Reshaping a minibinder against ribonuclease VapC

A tryptophan offers its broad ring on the surface of ribonuclease VapC from Actinomycetota, with an aspartate next door and leucines, arginines and glutamines nearby. This largely helical patch is the site for a 69-residue minibinder that approaches it with two helices.

Target sequence: MIGYLDTSAFVPLLVEEPSSRACRRFWDDADAVVSSRMLYVETAAALAQAHRMARLDDSGYASSRRLLDQLWPQIEVSEVDEPLILRAAELTDSLALRGYDAVHCASAEQLEDTDLVAASGDKRLLEAWRALGVATFDTNAPESAA

Starting binder: GDEERRERVAWLRRMIPKFERWVVQTRRKKEERLAATSSEEERAKIRRQAANRLERIARTIAFVKELIA

Predicted structure:
């Protein structure tokens, strides 16, 4: 399968969270990993926030940033161009998505690949993808223990 | 806990053979692209892109090996 990741599916690979096991399994099953160009800055912001909130000490923050920079070049990137932004704007209205979620929603939609599975822990984004006919993986689903 | 640490290490170990497969795929794709073009400028670009990708993969494999050593 081709695996699309939003931030909620990618951060658990870098920082241990309840969904980490499911996210690692999704990564293992992917033959290629895709996301938006936006994923890098979103992930960097999430790590910086975790550091400011003392959820990561200096060593954990440095280690997570190093792993981000090692994995990032391995992710195939969907660019955020004008047609994508216009589609994302439509999705904020039609599917009640925040800007970040709408960009991820449009980015997975535009791939139009039957081998694509889109992963997130966000219920609204998962519901939006399903409404558009995109196959989904819920990183918070109970079968993550399997 | 110790179980979570072991699972993370096991996952990092699995990334090595995964990325080694991506090395093979990168080399194969390079050769296919070279076979499809005779332009020296385009051939040089194809070689640079493949070399850059292979170097990034090699650095990641080395990083992962060091991390789990």
């Amino acid at each position: 399968m081709i695996g699309y990741l939003d931030t909620s599916a990618f951060v658990p690979l870098l920082v241990e969270e309840p969904s980490s096991r499911a996210c690692r399994r999704f990564w293992d099953d992917a033959d290629a990993v895709v996301s938006s160009r936006m994923l890098y800055v979103e992930t960097a912001a999430a790590l910086a926030q975790a550091h400011r909130m003392a959820r990561l000490d200096d060593s954990g923050y440095a280690s997570s940033r190093r792993l981000l920079d090692q994995l990032w070049p391995q992710i195939e990137v969907s660019e955020v161009d004008e047609p994508l932004i216009l589609r994302a704007a439509e999705l904020t209205d039609s599917l009640a998505l925040r800007g970040y979620d709408a960009v991820h929603c449009a980015s997975a939609e535009q791939l139009e690949d039957t081998d694509l599975v889109a992963a997130s822990g966000d219920k609204r984004l998962l519901e939006a993808w399903r409404a558009l006919g995109v196959a989904t993986f819920d990183t918070n689903a109970p079968e993550s223990a399997a | 806990g110790d179980e979570e640490r072991r699972e993370r290490v096991a996952w990092l170990r699995r990334m090595i053979p995964k990325f080694e497969r991506w090395v093979v795929q990168t080399r194969r794709k390079k050769e296919e692209r070279l076979a499809a073009t005779s332009s020296e400028e385009e051939r040089a670009k194809i070689r640079r892109q493949a070399a850059n990708r292979l170097e990034r993969i090699a650095r990641t494999i080395a990083f992962v090996k060091e991390l789990i050593a």

All structures and outcomes here come from computer prediction, with no laboratory measurement behind them. Each mutant is compared with the template, the best design up to that point. Substituted residues always belong to the binder, and the partners they contact belong to the target.

Q: Arg14, on the binder's first helix, forms a salt bridge with the target's Asp28. What does R14Y do?

A: It is predicted to be strongly deleterious, and the binder finds no reliable placement. Tyrosine has no positive charge, so losing the pairing with Asp28 is the likely cause.

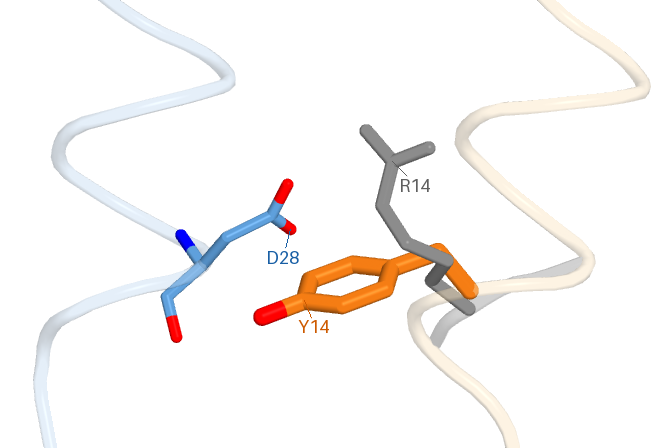
R14Y is overlaid on the template's pose near Asp28, with the old side chain gray, the new one orange and target residues blue. Dashes in these pictures mark polar contacts in a single prediction; some don't hold up in repeat predictions, and the text doesn't count them.

Q: Glu7, also on the first helix, pairs with Arg21 and Arg24. What if E7D accompanies R14L, which replaces the partner of Asp28?

A: The mutant is predicted to bind worse. The shorter Asp7 reaches only Arg21, and Leu14 makes no lasting contact. Either lost salt bridge could matter.

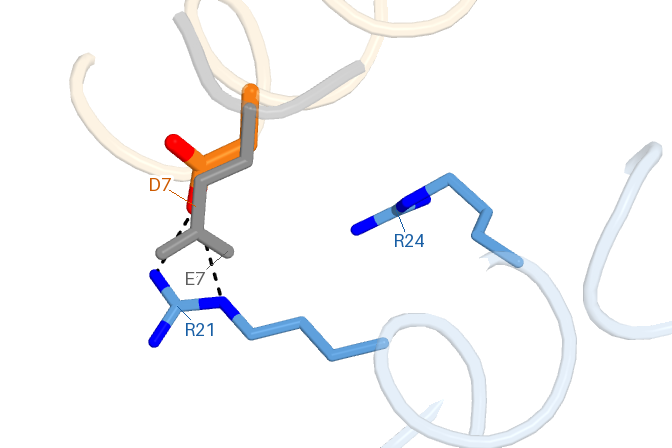
E7D is shown with the target's Arg21 and Arg24.

Q: Met15 on the first helix rests against Leu71, and Arg56 on the second against Pro73. How do M15G and R56E fare?

A: The pair is predicted to bind far more weakly, with no trustworthy pose. Glycine removes a nonpolar side chain and tends to destabilize helices, while glutamate reverses a charge; their effects cannot be separated.

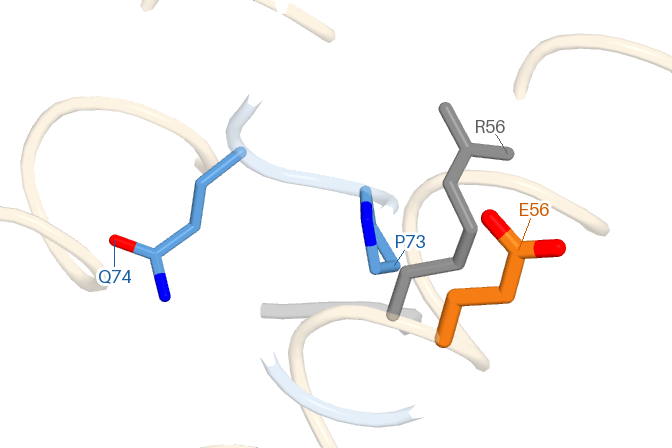
R56E is shown with the target's Pro73 and Gln74.

Q: Arg8, on the first helix, hydrogen-bonds to the backbone of Leu13 and Leu14 and lies near Arg24. What follows from R8F?

A: It is predicted to be beneficial, and the mutant becomes the template. Phe8 settles against Arg24 and the target's Leu67, although the binder's Glu7 loses its bridge to Arg24. Relieving charge repulsion and covering nonpolar surface probably outweigh the lost bonds.

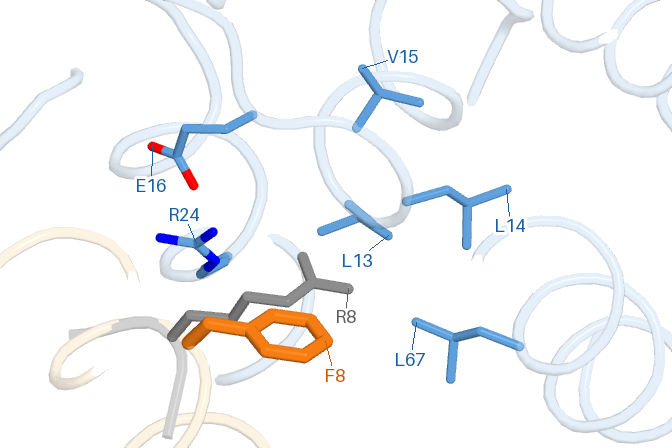
R8F is shown with the target's Leu13, Leu14, Arg24 and Leu67.

Q: Along the first helix, Arg14 pairs with Asp28, Lys18 bonds to the backbone of Trp27, Asp28 and Ala30, Phe19 touches Gln74, and Trp22 meets Asp31 and Gln74. What about R14N, K18M, F19Q and W22G together?

A: Predicted binding is much worse, and no dependable complex emerges. Removing positive charges and aromatic rings at once leaves several plausible causes.

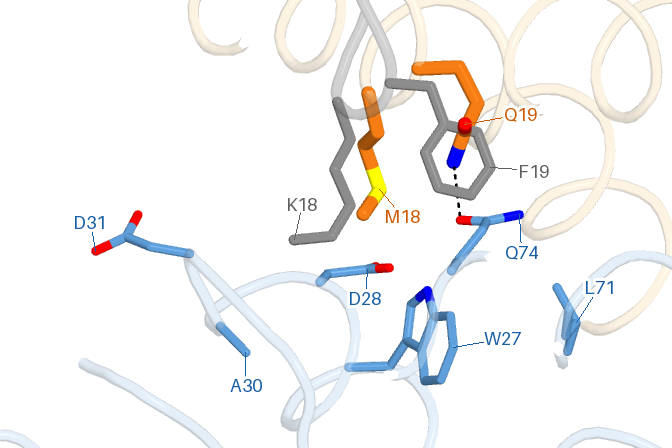
K18M and F19Q are shown with the target's Trp27, Asp28, Ala30, Leu71 and Gln74.

Q: Phe8 touches Arg24 and Leu67, Phe19 touches Gln74, and Arg53 and Arg56 lie by Pro73 and Gln74. What comes of F8Y, F19Y, R53Q and R56V?

A: The set is predicted to be strongly deleterious, leaving the pose uncertain. The added hydroxyls may be awkward near leucines, and valine suits helices poorly, but neither explanation is isolated.

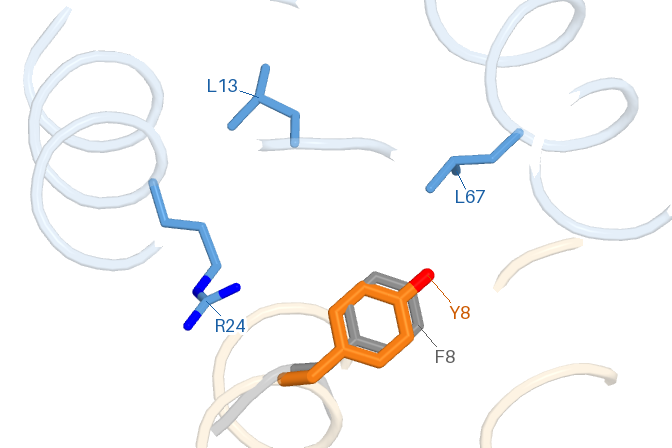
F8Y is shown with the target's Leu13, Arg24 and Leu67.

Q: Arg56 touches Pro73 and makes a backbone hydrogen bond with Gln74, which Ile57 only grazes. How do R56Q and I57V compare?

A: This mutant is predicted to bind more weakly. Gln56 keeps the Pro73 contact without the hydrogen bond, and Val57 still grazes Gln74. The binder's Trp22 also loses its bond to Asp31, so a small change in seating may be responsible.

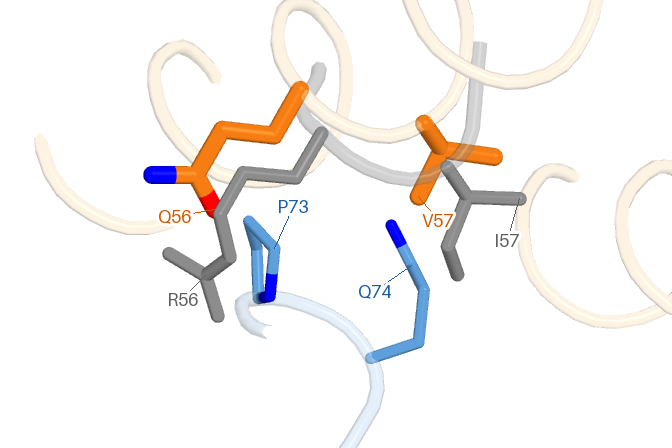
R56Q and I57V are shown with the target's Pro73 and Gln74.

Q: Suppose the same Arg56 undergoes R56N, together with V64L at a second-helix position with no regular target contact. What happens?

A: The mutant is predicted to bind more tightly and takes over as template. Asn56 retains both the Pro73 contact and the Gln74 bond, while Leu64 stays off the target. The binder's Glu7 and Phe19 gain packing with Arg21 and Leu71, respectively. Leucine might steady the helix, but the credit remains shared.

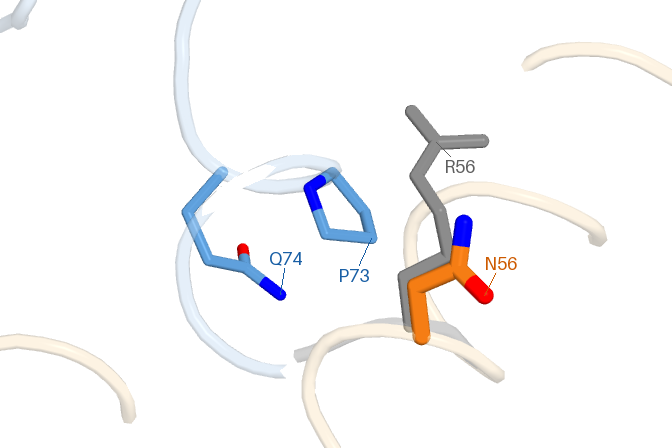
R56N is shown with the target's Pro73 and Gln74.

Q: Phe8 touches Leu67. Trp11, on the first helix, lies against Leu13, Arg24 and Trp27 and bonds to Asp28, while Thr60, on the second, bonds to Gln70 and Gln74. What do F8W, W11L and T60S do?

A: They are predicted to be highly deleterious, and the binder shifts. Trp8 now meets Gln70, Leu11 merely brushes Gln74, and Ser60 drifts toward Glu76. The original position probably depends on the shapes of these side chains.

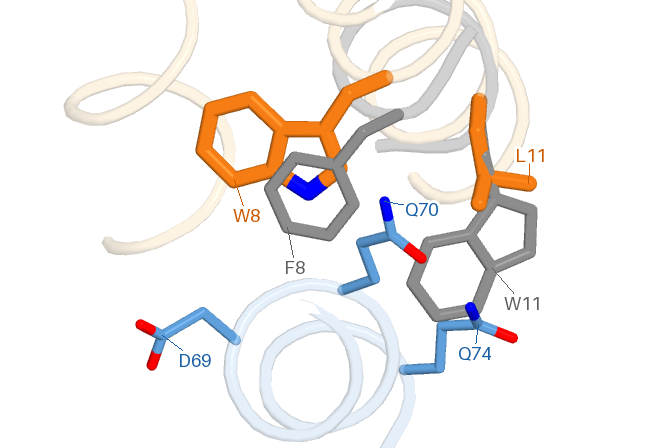
W11L and F8W are shown with the target's Asp69, Gln70 and Gln74, the old binder overlaid on the new pose.

Q: Glu4, early in the first helix, sits against the like-charged Glu16, and Phe63, on the second, touches Arg66, Leu67 and Gln70. What if E4A and F63I join W11F at the tryptophan beside Trp27?

A: The result is predicted to bind worse. Ala4 still touches Glu16, Phe11 keeps its neighbours but cannot hydrogen-bond to Asp28, and Ile63 reaches only Gln70. The lost bond and reduced coverage may both contribute.

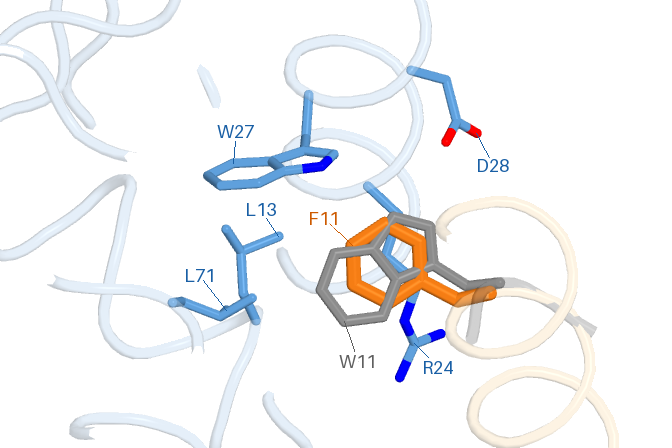
W11F is shown with the target's Leu13, Arg24, Trp27, Asp28 and Leu71.

Q: Glu3, near the binder's start, skims Arg21, while Phe19 lies against Leu71 and Gln74. How do E3P and F19D turn out?

A: They are predicted to bind much more weakly. Pro3 has no stable contact, and Asp19 bonds to Gln74 but leaves Leu71. A charge beside that leucine is plausibly costly, though proline could also disturb the helix.

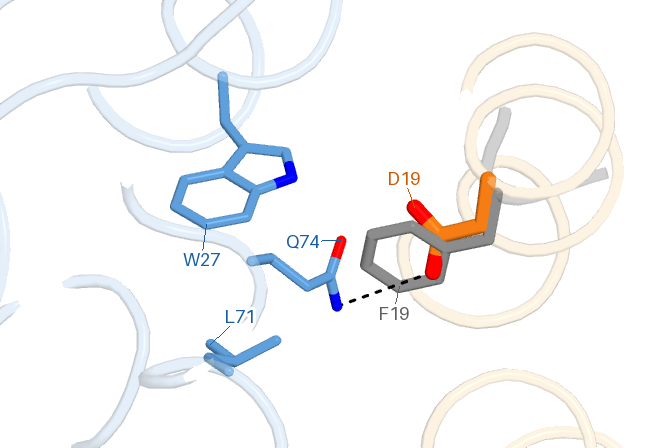
F19D is shown with the target's Trp27, Leu71 and Gln74.

Q: Glu7 pairs with Arg21, Phe8 touches Leu67, Met15 meets Trp27 and Leu71, and Phe19 meets Leu71 and Gln74. What is the effect of E7R, F8E, M15Y and F19W?

A: The combination is predicted to be severely deleterious, with no credible placement. Arginine facing arginine, an acid beside leucine and crowding by larger rings are all possible reasons.

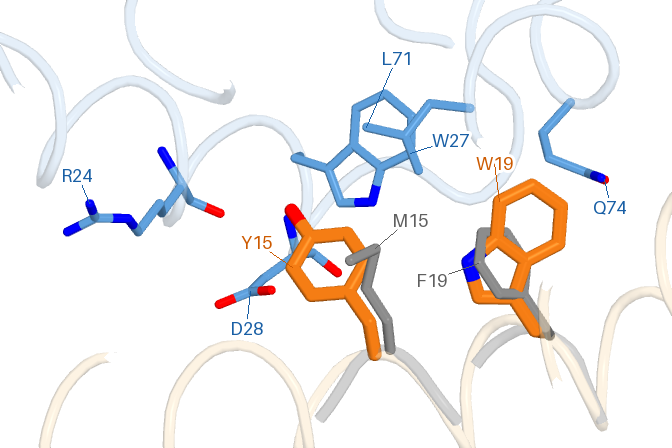
F19W and M15Y are overlaid on the template's pose near the target's Trp27, Leu71 and Gln74.

Q: Phe8 rests on the target's Leu67. What does F8L do alone?

A: It is predicted to be deleterious. Leu8 loses that contact and only brushes Arg24. Nonpolar character alone seems insufficient; the ring's reach probably matters.

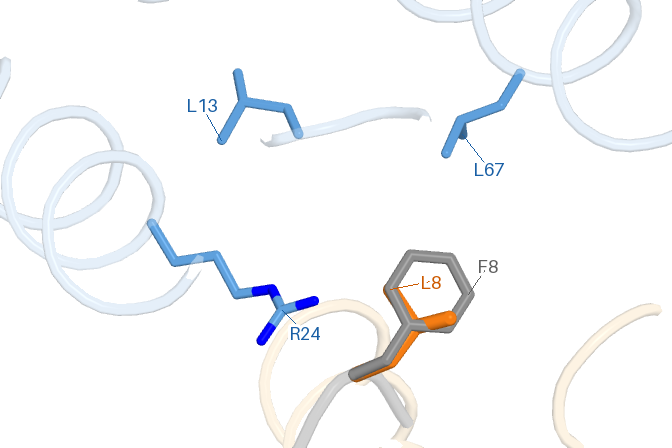
F8L is shown with the target's Leu13, Arg24 and Leu67.

Q: Glu4 meets Glu16, Glu7 pairs with Arg21, Phe8 touches Leu67, and Phe19 touches Leu71 and Gln74. What about E4S, E7P, F8Y and F19M?

A: The mutant is predicted to bind worse. Tyr8 preserves the Leu67 contact, but Ser4 hardly reaches Glu16, Pro7 loses the salt bridge, and Met19 keeps only Gln74. These losses, or proline's strain on the helix, could explain it.

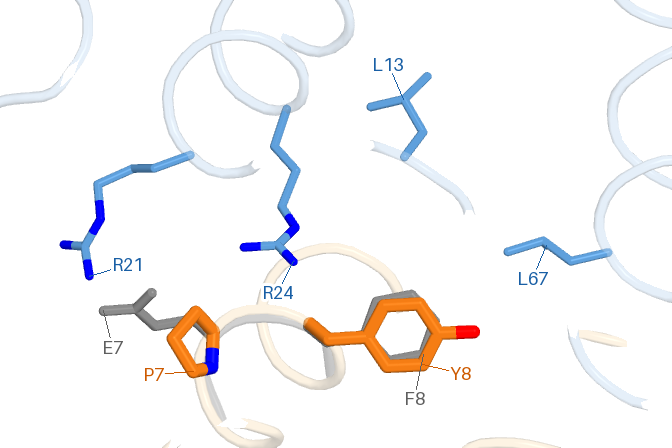
F8Y and E7P are shown with the target's Leu13, Arg21, Arg24 and Leu67.

Q: Take Glu4, Glu7 and Phe19 with those same partners, plus Ile57 at the edge of Gln74. How do E4V, E7D, F19L and I57L fare?

A: They are predicted to be neutral, so the template stays. Val4 touches Glu16, and Asp7 keeps the Arg21 bridge. Leu19 loses Leu71 and most contact with Gln74, while Leu57 moves against Gln74, perhaps compensating.

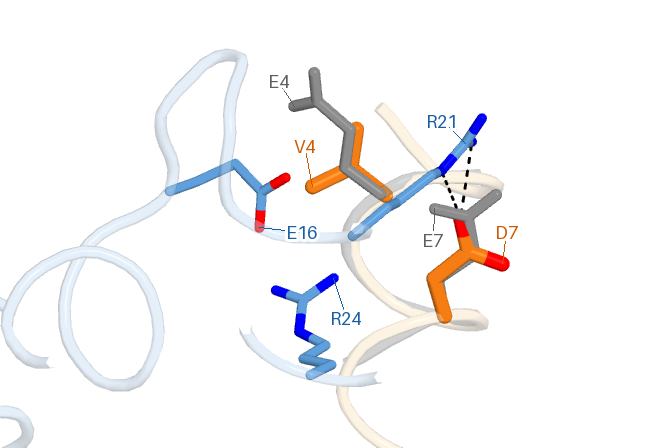
E7D and E4V are shown with the target's Glu16, Arg21 and Arg24.

Q: Trp11 nestles among Leu13, Arg24 and Trp27 and donates a hydrogen bond to Asp28. What does W11Y do?

A: It is predicted to bind more weakly. Tyr11 touches the same cluster but misses the Asp28 bond, as phenylalanine does. Tryptophan likely supplies both a broad surface and a well-placed donor.

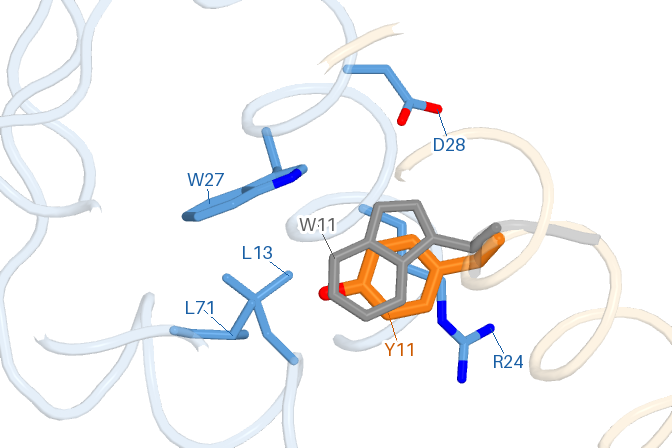
W11Y is shown with the target's Leu13, Arg24, Trp27, Asp28 and Leu71.

Q: Glu4 touches Glu16, Glu7 pairs with Arg21, and Lys18 lies along Trp27, bonding to nearby backbone. What comes of E4A, E7L and K18S?

A: Predicted binding is far worse. Ala4 and Leu7 still touch their partners, but the salt bridge disappears and Ser18 makes no persistent contact. Serine is probably too short to replace lysine, though the lost acid may also count.

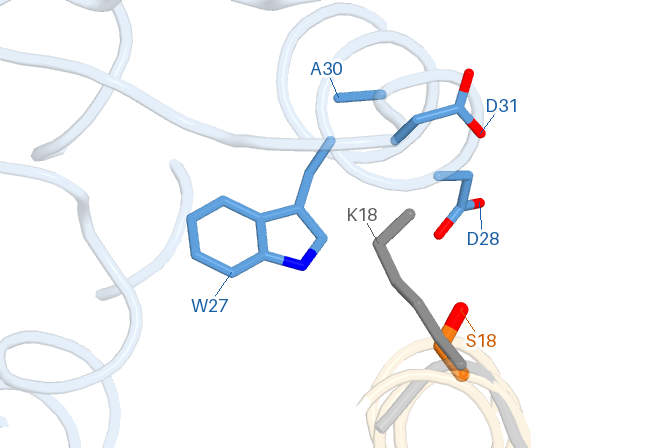
K18S is shown with the target's Trp27, Asp28, Ala30 and Asp31.

Q: Met15 touches Trp27 and Leu71, Phe63 touches Arg66, Leu67 and Gln70, and the binder's own Leu67 has no regular partner. What do M15L, F63Y and L67E do?

A: The mutant is predicted to bind better and becomes the template. Leu15 keeps Trp27, Tyr63 keeps Gln70, and Glu67 stays clear of the target. These reduced contacts do not explain the gain.

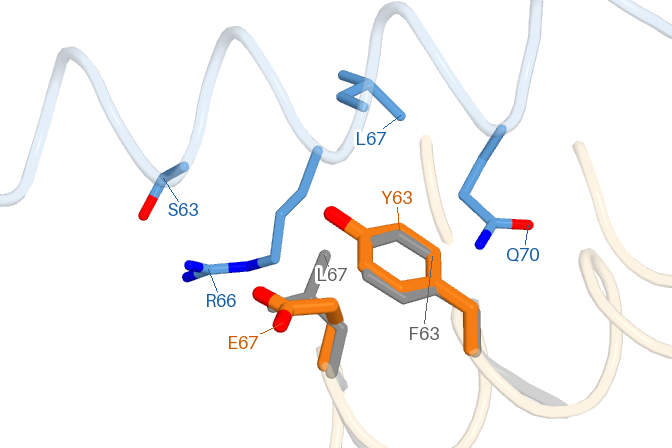
F63Y and L67E are shown with the target's Ser63, Arg66, Leu67 and Gln70.

Q: Trp22 bonds to Asp31's backbone and touches Val33 and Gln74. Arg28, on the first helix, has no lasting partner, while Ile57 and Arg59 skim Gln74 and Gln70, respectively. What about W22Q, R28E, I57L and R59S?

A: The set is predicted to be beneficial and is carried forward. Gln22 only grazes Asp31 and Gln74, Glu28 stays away from the target, and Leu57 and Ser59 remain marginal. These contacts offer no explanation, though reduced positive charge might help.

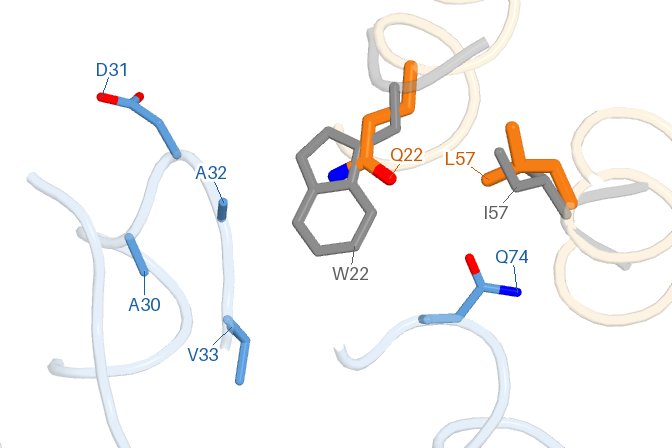
W22Q and I57L are shown with the target's Asp31, Val33 and Gln74.

That mutant is the best design overall and is predicted to bind far better than the start, with a confidently modelled interface. It carries R8F, M15L, W22Q, R28E, R56N, I57L, R59S, F63Y, V64L and L67E.

Final binder: GDEERREFVAWLRRLIPKFERQVVQTREKKEERLAATSSEEERAKIRRQAANRLENLASTIAYLKEEIA

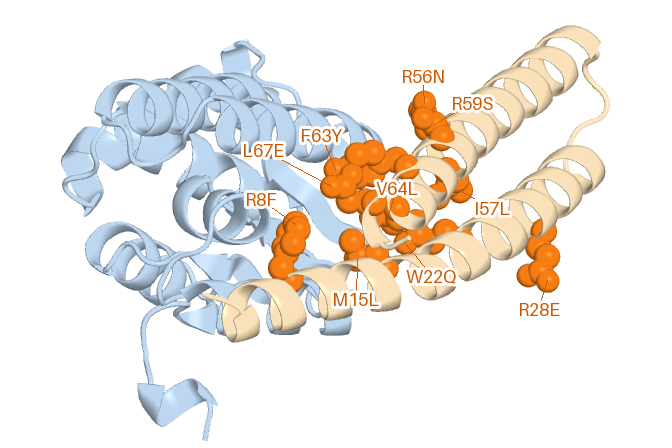
The final complex shows the target in pale blue and the binder in pale orange, with changed side chains as orange spheres.

On the binder's first helix, the predictions favor phenylalanine at 8 against the target's Leu67, tryptophan at 11 against Trp27 and bonded to Asp28, and arginine at 14 pairing with Asp28. Single substitutions support each choice. Evidence from combined changes also favors an acid at 7 for Arg21, leucine at 15 beside Trp27, lysine at 18 reaching the target's backbone, and a nonpolar residue at 19 near Leu71 and Gln74.

On the second helix, the favored design places Asn56 against the target's Pro73, Thr60 bonding to Gln70 and Gln74, and Tyr63 against Leu67 and Gln70, though none is tested alone. The predictions argue against arginine at 8, smaller rings at 11 and losing the charge at 14. More tentatively, they discourage acids facing the target's leucines, a short side chain at 18, and glycine or proline in the first helix.